# Nanobody mutations against a DUF1573 domain-containing protein

The target was a DUF1573 domain-containing protein from Peterkaempfera, and the sequence used may be just one domain of it.

Target sequence: MQGRGNAVKDVELSGVPEDTAHGHPAATVKITNHTDRSASYAVQVDFEDSSGKTVETTVTALRNLGPGQTATLLTFGEKPAAAPTTPKIAKAQRD

The site lay mainly on two stretches of strand, target E56 to L62 and Q69 to F76, with the adjoining loop residues G77 and E78 and a separate patch around T20 and H22. The binder was a 122-residue nanobody.

Starting design: QVQLVESGGGVVQAGGSLRLSCAASGSFSKINLMAWYRQAPGNVRRLVAAITSSGGPINYEDSVRGRFTISRDNAENTVSLQMNSLKPEDTAIYYCNVQYTLRGGKTKLPSWGQGTQVTVSS

In silico complex, binder last:
């Protein structure tokens, strides 16, 4: 039984206020370590347009998040998007 | 491979100033986001400030807004944090973080520095 690898259930994405995002694809990545030991996390976020097409991808990561602890990371796309995007967790790994 | 070298930490009296610097060196993908995080004893690591390669979005944690200023030098791949009006509550290990531009389906994990200690005494 794997306690490592797929960590999508440990990750919550939320939006970023426009006065912070300035039109960029952006997300707050909240990671909660639901395990009983320290873990390192990597999260790939795909930003999709209204048709579901990925317009930009970002990766964020954190080492040594303690058991039961939460971290909040900010991620931004490099370029402003032509229209609002929706962040999606493409991949989340814990090890 | 990218190396992040942080500098500028130390011990300072409340009300004082410090300037942190982080230089990214080595062979690497284009850097998109540069950021400072901090971690106080017994607490989780939290964002302090972030800045993109375009210099567009600049984000500050509310508790440092107006006191801290993030800036970057794209030619030198260096990010700095000017910390003014320091308070004992700012005592923490400060970590440099870089996130890379990801295009063409390839991914690269962001890089973290080793951390530099800032101690603000009353």
């Amino acid at each position: 039984m794997q306690g490592r690898g797929n960590a999508v259930k440990d990750v919550e994405l939320s939006g970023v206020p426009e006065d912070t995002a300035h039109g960029h694809p952006a997300a707050t990545v909240k990671i909660t370590n639901h395990t009983d030991r320290s873990a390192s996390y990597a999260v790939q976020v795909d930003f999709e347009d209204s048709s579901g097409k990925t317009v930009e991808t970002t990766v964020t990561a954190l080492r040594n998040l303690g058991p039961g602890q939460t971290a909040t990371l900010l991620t931004f796309g490099e370029k402003p998007a032509a229209a609002p995007t929706t962040p999606k967790i493409a991949k989340a790994q814990r090890d | 491979q990218v190396q992040l070298v942080e500098s500028g930490g130390g011990v300072v009296q409340a009300g004082g100033s410090l300037r942190l610097s982080c230089a990214a060196s080595g062979s690497f993908s284009k850097i998109n986001l540069m950021a400072w995080y901090r971690q106080a004893p017994g607490n989780v690591r939290r964002l302090v400030a972030a800045i993109t390669s375009s210099g567009g979005p600049i984000n500050y944690e509310d508790s440092v807004r107006g006191r801290f200023t993030i800036s970057r030098d794209n030619a030198e791949n260096t990010v700095s944090l000017q910390m003014n009006s320091l308070k004992p509550e700012d005592t923490a290990i400060y970590y440099c973080n870089v996130q890379y531009t990801l295009r063409g389906g390839k991914t690269k994990l962001p890089s973290w520095g080793q951390g530099t200690q800032v101690t603000v005494s009353s």

Residues are numbered sequentially along each chain, not by an antibody scheme. Nothing was measured in the laboratory: all structures and effects on binding are computed predictions.

In the starting complex, the binder's CDR1 faced target F76 and E78, CDR2 reached T20, H24, L74 and F76, and CDR3 covered T57 to A61 as well as T75 and E78. Its framework also took part, meeting target A61, L62, T70, L73 and L74. Every mutation below was made in the binder and compared with the parent, meaning the best design up to that point. A mutant replaced the parent only if it was predicted to bind better.

## L109I

L109I was predicted to destabilize the complex severely. In the parent, L109 of CDR3 only grazed target A42 and V59, and the mutant could not be placed on the target with confidence. Isoleucine is as hydrophobic as leucine but branches next to the backbone, so the loop may depend on leucine's particular shape. Such light contacts do not explain so large a loss.

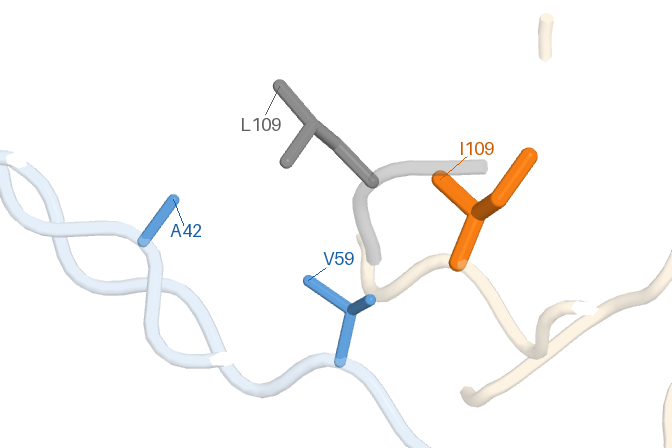
L109I beside target A42 and V59, with the old side chain in gray, the new one in orange and target residues in blue. In every panel, a dashed line is a polar contact in that particular model; a bond that most other predictions lack is treated as absent in the text.

## L102S

The modelled interface was less stable after L102S. This CDR3 leucine had rested against target T57, T58 and V59, while the serine mutant had no reliable docking position. Threonine and valine offer methyl groups for a leucine to cover, and a short, polar serine probably left them exposed.

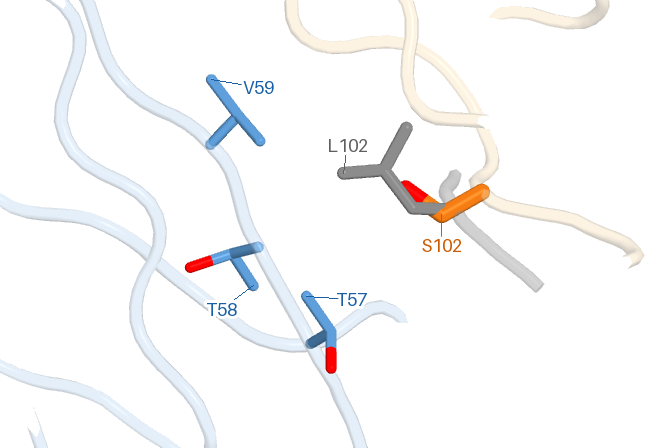
L102S with target T57, T58 and V59.

## L109W

Introduced into the binder, L109W sharply reduced the predicted affinity. Leucine's faint contact with target A42 and V59 gave way to an uncertain binding mode. An indole ring may simply be too large here, but isoleucine had also fared badly without adding bulk, which suggests that the position needs a specific shape.

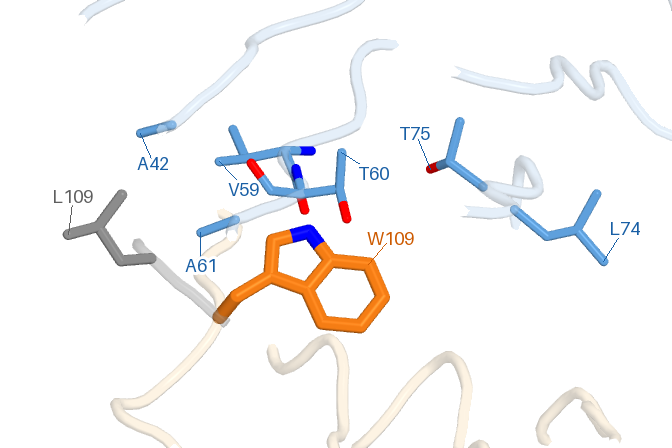
L109W laid onto the parent's pose, with target A42, V59 to A61, L74 and T75.

## T52F

For T52F, the predicted binding was weaker than the parent's. T52 of CDR2 lay just within reach of target F76. A phenylalanine could in principle stack against that ring, but no dependable complex emerged, and the larger side chain may not have suited the local shape of CDR2.

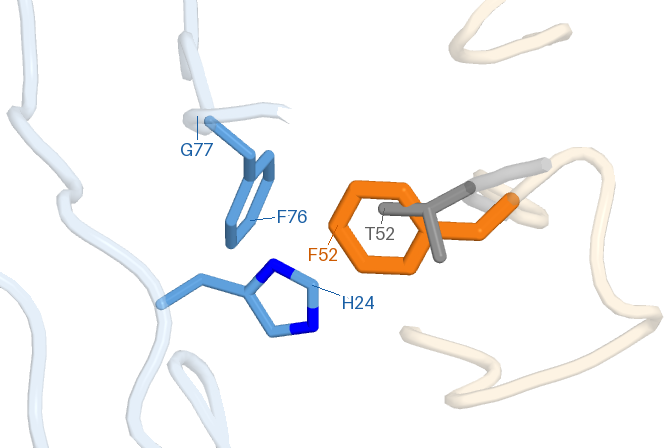
T52F near target H24, F76 and G77.

## R103K

I'd call R103K a loss for predicted binding. R103, in CDR3, had no persistent contact with the target, yet the lysine mutant's placement was uncertain. The positive charge was retained, so arginine's broader hydrogen-bonding group may have helped organize the loop. The contacts themselves offer no explanation.

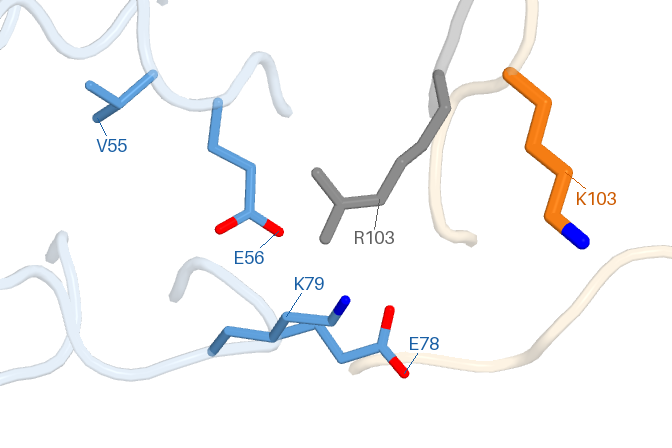
R103K with target V55, E56, E78 and K79.

## P57R

The prediction placed P57R below the parent. The CDR2 proline had packed against the rings of target H24 and F76, and no trustworthy arrangement was found with arginine. Replacing a compact, rigid residue with a long, charged one plausibly both loosened the loop and spoiled the fit against those rings.

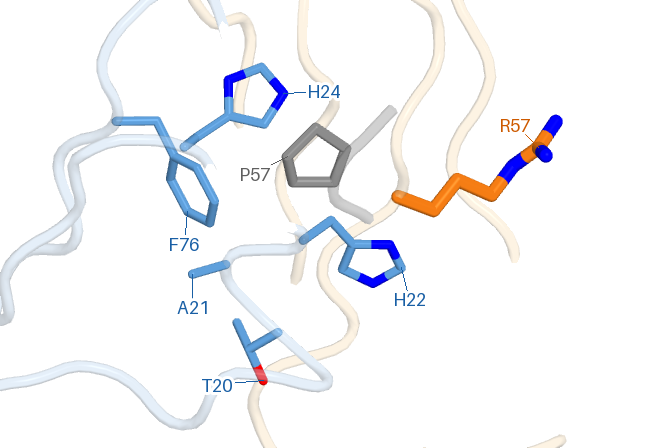
P57R laid onto the parent's pose, with target T20, A21, H22, H24 and F76.

## S53F

S53F destabilized the modelled complex. S53 of CDR2 had made only glancing contact with target E78, and the mutant's position on the target was unresolved. A large nonpolar ring is probably a poorer neighbor for a carboxylate than a small hydroxyl is.

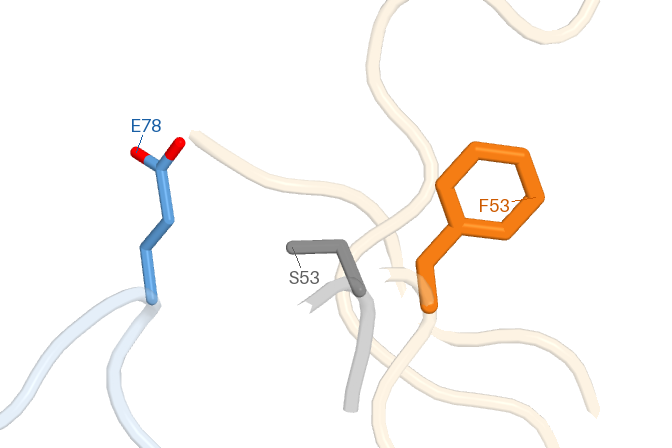
S53F beside target E78.

## S53G

After S53G, the interface was again predicted to be less stable than the parent's. The marginal contact with target E78 was exchanged for a complex that could not be modelled reliably. Since both enlarging and removing the side chain hurt, serine's small polar group may itself be useful, perhaps in holding the CDR2 turn.

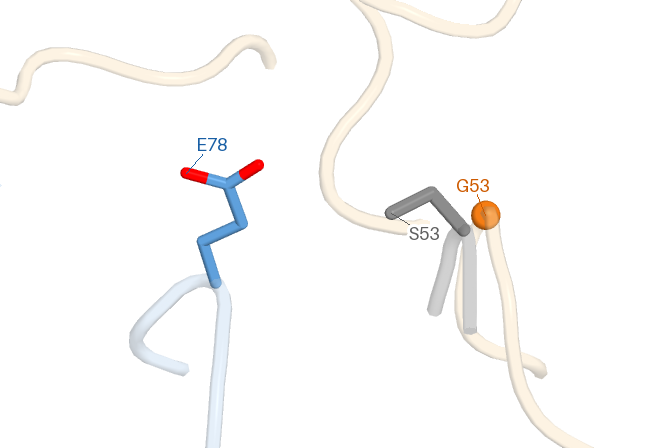
S53G beside target E78.

## Q99L

Q99L left the computed affinity badly compromised. Q99 of CDR3 had both hydrogen-bonded to target T75 and packed against it, whereas the leucine mutant found no convincing orientation. Leucine is similar in size but has no polar group. The likely cost was a target hydroxyl left without its partner inside the interface.

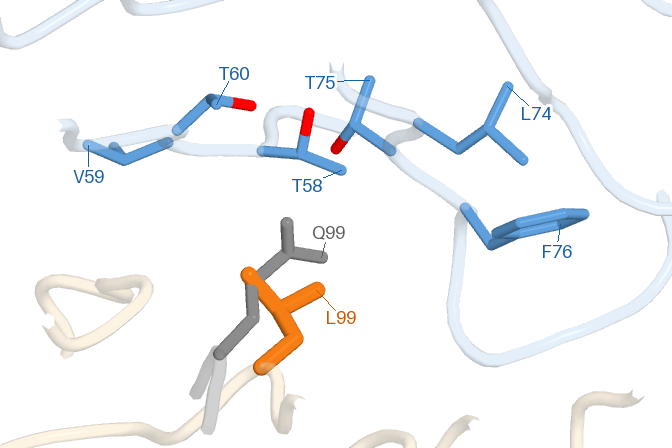
Q99L with target T58 to T60 and L74 to F76.

## L102D

Binding was predicted to be far weaker with L102D. The leucine's packing on target T57, T58 and V59 was at stake again, and the mutant did not dock reliably. Serine and aspartate both remove nonpolar surface. Aspartate also brings a charge that is costly to shield from water, which may be why its loss was the larger.

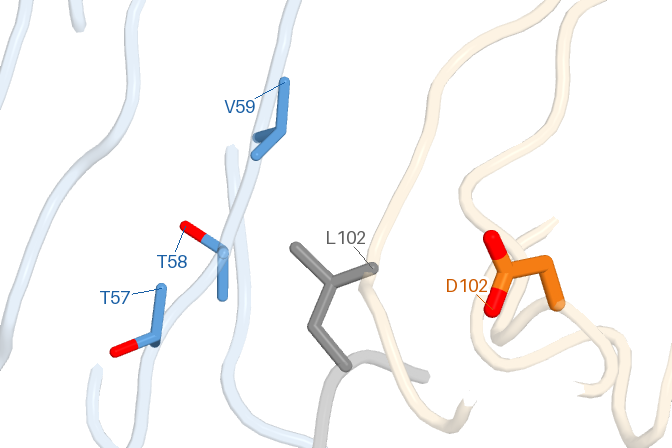
L102D laid onto the parent's pose, with target T57, T58 and V59.

## N32R

On the prediction, I'd count N32R as a setback. N32 of CDR1 had hydrogen-bonded to the backbone of target F76 and packed against E78. Arginine might have paired with that glutamate, but no well-defined complex supported the idea. Its long, charged side chain was perhaps hard to accommodate so close to the target backbone.

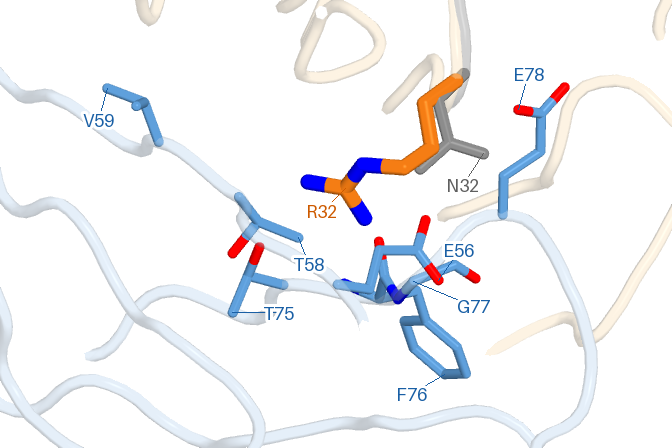
N32R laid onto the parent's pose, with target E56, T58, V59 and T75 to E78.

## L33D

L33D fell far below the parent in predicted binding. L33 of CDR1 had only brushed target L74 and F76, and the aspartate mutant could not be positioned with any certainty. A carboxylate is a poor match for those hydrophobic residues. The leucine may also have supported the nanobody's own fold.

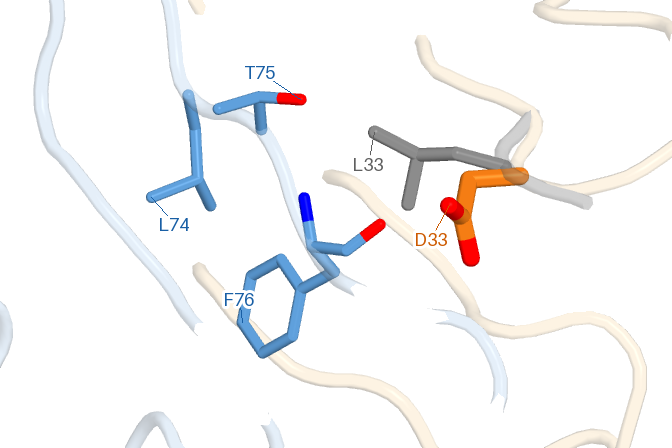
L33D laid onto the parent's pose, with target L74, T75 and F76.

## N59L

The computed effect of N59L was to destabilize the complex. The binder's N59, in CDR2, had lain against target T20 and L74, and the mutant's binding mode was unclear. Leucine looks like a reasonable partner for L74, so the contacts do not account for the result. The asparagine's polarity may have suited a partly exposed position.

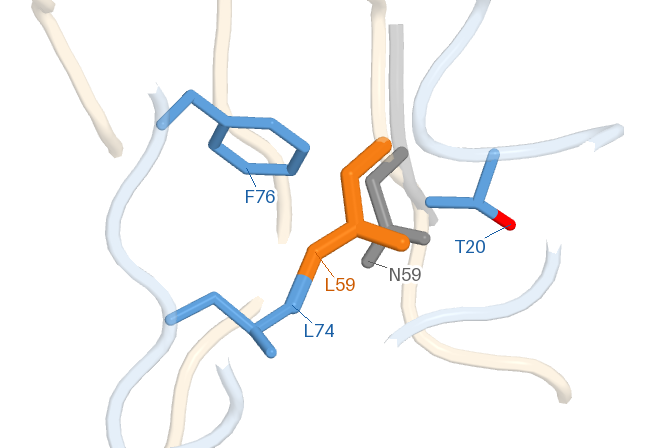
N59L with target T20, L74 and F76.

## T52V

With T52V, the predicted interface was less stable. The threonine had scarcely reached target F76, and valine produced no credible docked structure. Valine keeps nearly the same shape but swaps the hydroxyl for a methyl group. Taken with T52F, this points to a role for that hydroxyl, although no hydrogen bond from it to the target was seen.

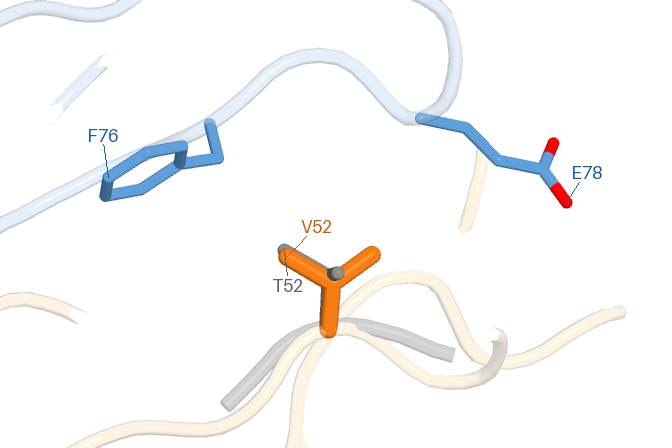
T52V laid onto the parent's pose, with target F76 and E78.

## N32S

N32S lowered the expected affinity. Whereas asparagine had reached the backbone of target F76 and leaned on E78, the serine mutant had no settled position. Serine can still form hydrogen bonds, but it was probably too small to fill the space against E78.

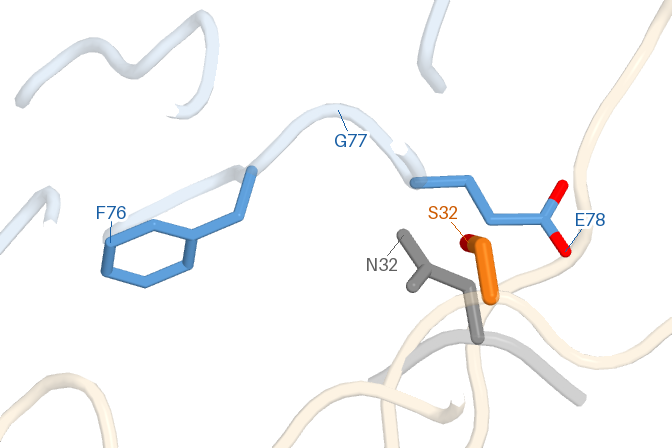
N32S with target F76, G77 and E78.

## N32I

For N32I, predicted binding was stronger, and this mutant became the parent. I32 gave up the hydrogen bond to the target F76 backbone but kept the packing on E78. Elsewhere, binder L33 now packed on target F76 and binder I58 on target H22, while binder P110 lost contact with target A61.

The asparagine's hydrogen bond was therefore dispensable. With serine and arginine both unfavorable, the position seems to want a medium-sized side chain that fills the space. Isoleucine could cover the nonpolar stem of E78, and may have helped seat the neighboring residues.

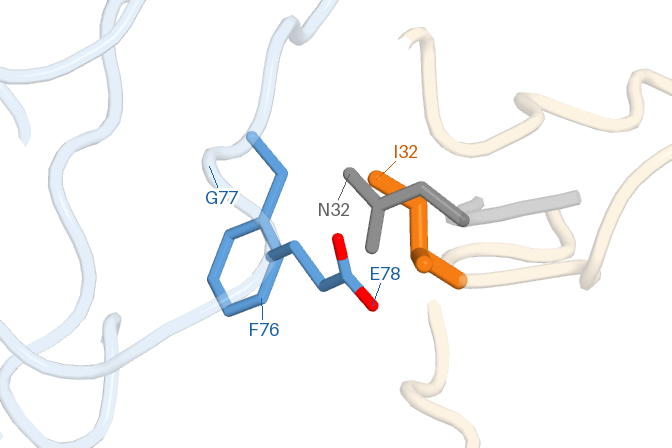
N32I with target F76, G77 and E78.

## T107L

I'd call T107L, made on the N32I parent, a heavy loss for predicted binding. T107 of CDR3 had no lasting target contact in that parent, while L107 packed against target A42, Q44, V59, K91 and Q93, and the binder shifted. Binder I32 gained contact with target G77, and binder Q99 with T60 and T75. However, binder I58 left target H22, and binder P110 left V59 and T60.

The leucine appears to have drawn the nanobody toward a neighboring, largely polar surface at the expense of a better fit. New contacts were no guarantee of a better complex.

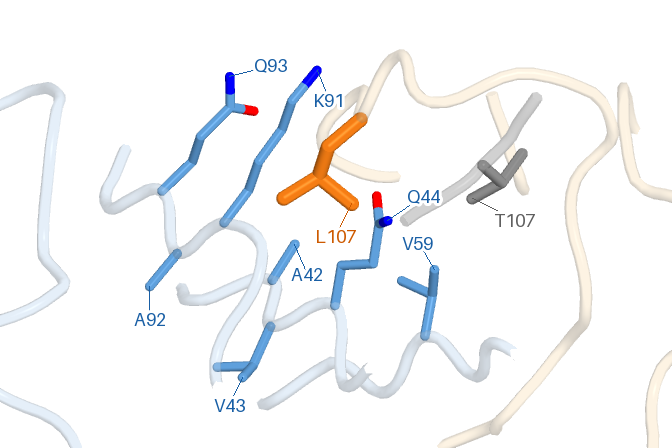
T107L with the parent laid onto the new pose, showing target A42 to Q44, V59 and K91 to Q93.

## G56I

Modelling placed G56I far above the N32I parent, and N32I+G56I became the new parent. G56 of CDR2 had hardly reached target H22, whereas I56 packed against it, with no gains or losses noted elsewhere. A histidine ring offers a flat face to a nonpolar side chain, so isoleucine probably filled a space that glycine left empty. It may also have stiffened the loop.

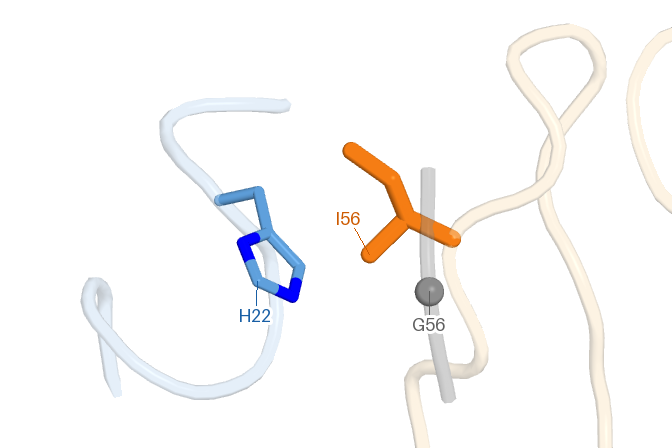
G56I beside target H22.

## K108Y

K108Y was predicted to destabilize the complex strongly, so the parent was kept. K108 of CDR3 had formed a salt bridge with target E56, packed on T58 and E78, and made backbone-to-backbone hydrogen bonds with T57 and V59. Y108 preserved the backbone bonds and the packing and added packing on target E56 and G77, but offered E56 only a neutral hydrogen bond. Binder K30, P110 and W112 also gained packing on target E78, A61 and L62, respectively.

These additions did not compensate. The likeliest cause was the loss of a positive charge between two target glutamates.

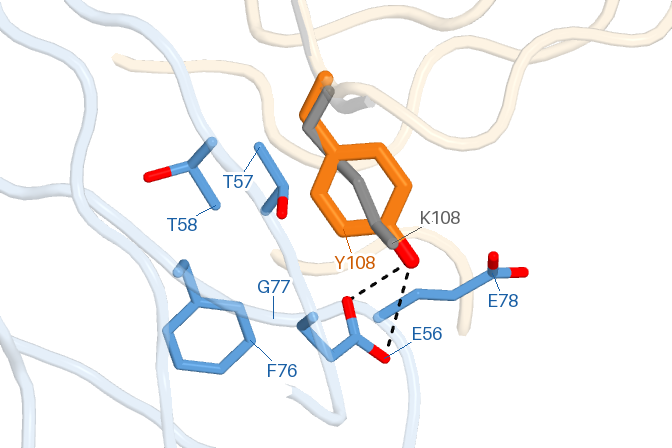
K108Y with target E56 to T58 and F76 to E78.

## The resulting design

The best design overall was N32I+G56I. It was predicted to bind far better than the starting nanobody, and its interface was modelled with confidence.

Final design: QVQLVESGGGVVQAGGSLRLSCAASGSFSKIILMAWYRQAPGNVRRLVAAITSSGIPINYEDSVRGRFTISRDNAENTVSLQMNSLKPEDTAIYYCNVQYTLRGGKTKLPSWGQGTQVTVSS

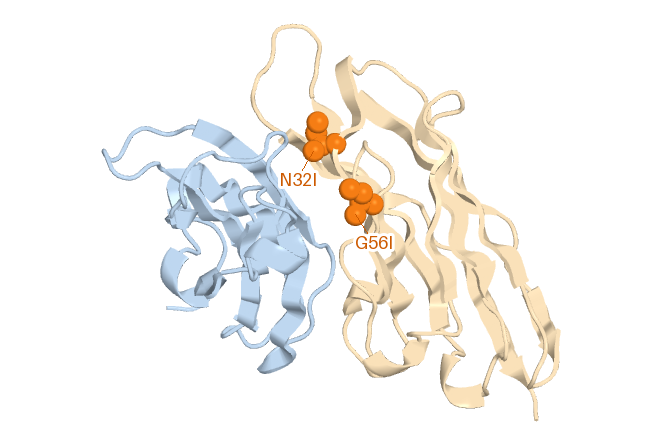
The whole final complex, with the target in pale blue, the binder in pale orange and the side chains that differ from the start as orange spheres.

## What this target wants from a binder

Along the target strand from E56 to T60, the predictions favored backbone pairing backed by charge. Binder K108 hydrogen-bonded to the T57 and V59 backbone and formed a salt bridge with E56, while binder L109 and P110 covered V59. Nearby, binder K30 paired with target E78, although that position was never varied.

Around target L74 to E78, they favored close nonpolar packing with a well-placed polar group. Binder I32 lay on E78, and binder L33, T52 and I58 gathered around F76. Binder Q99 packed on T75 and, in the final model, hydrogen-bonded to the F76 backbone. At target H22, isoleucine at binder position 56 gave the largest predicted gain. The framework completed the interface, with binder Y37 and W112 hydrogen-bonding to the backbone of target L74 and A61, but it went untested.

The predictions argued against aspartate at binder positions 33 and 102, serine at 102, serine or arginine at 32, and replacing the amide at 99 or the charge at 108. Added hydrophobicity was no general remedy, since it was unfavorable at binder positions 52, 53, 59 and 107. They also favored keeping binder S53, P57, R103 and L109, where even conservative changes such as R103K and L109I were costly. Most unfavorable mutants had no reliable structure, so the explanations for them remain tentative.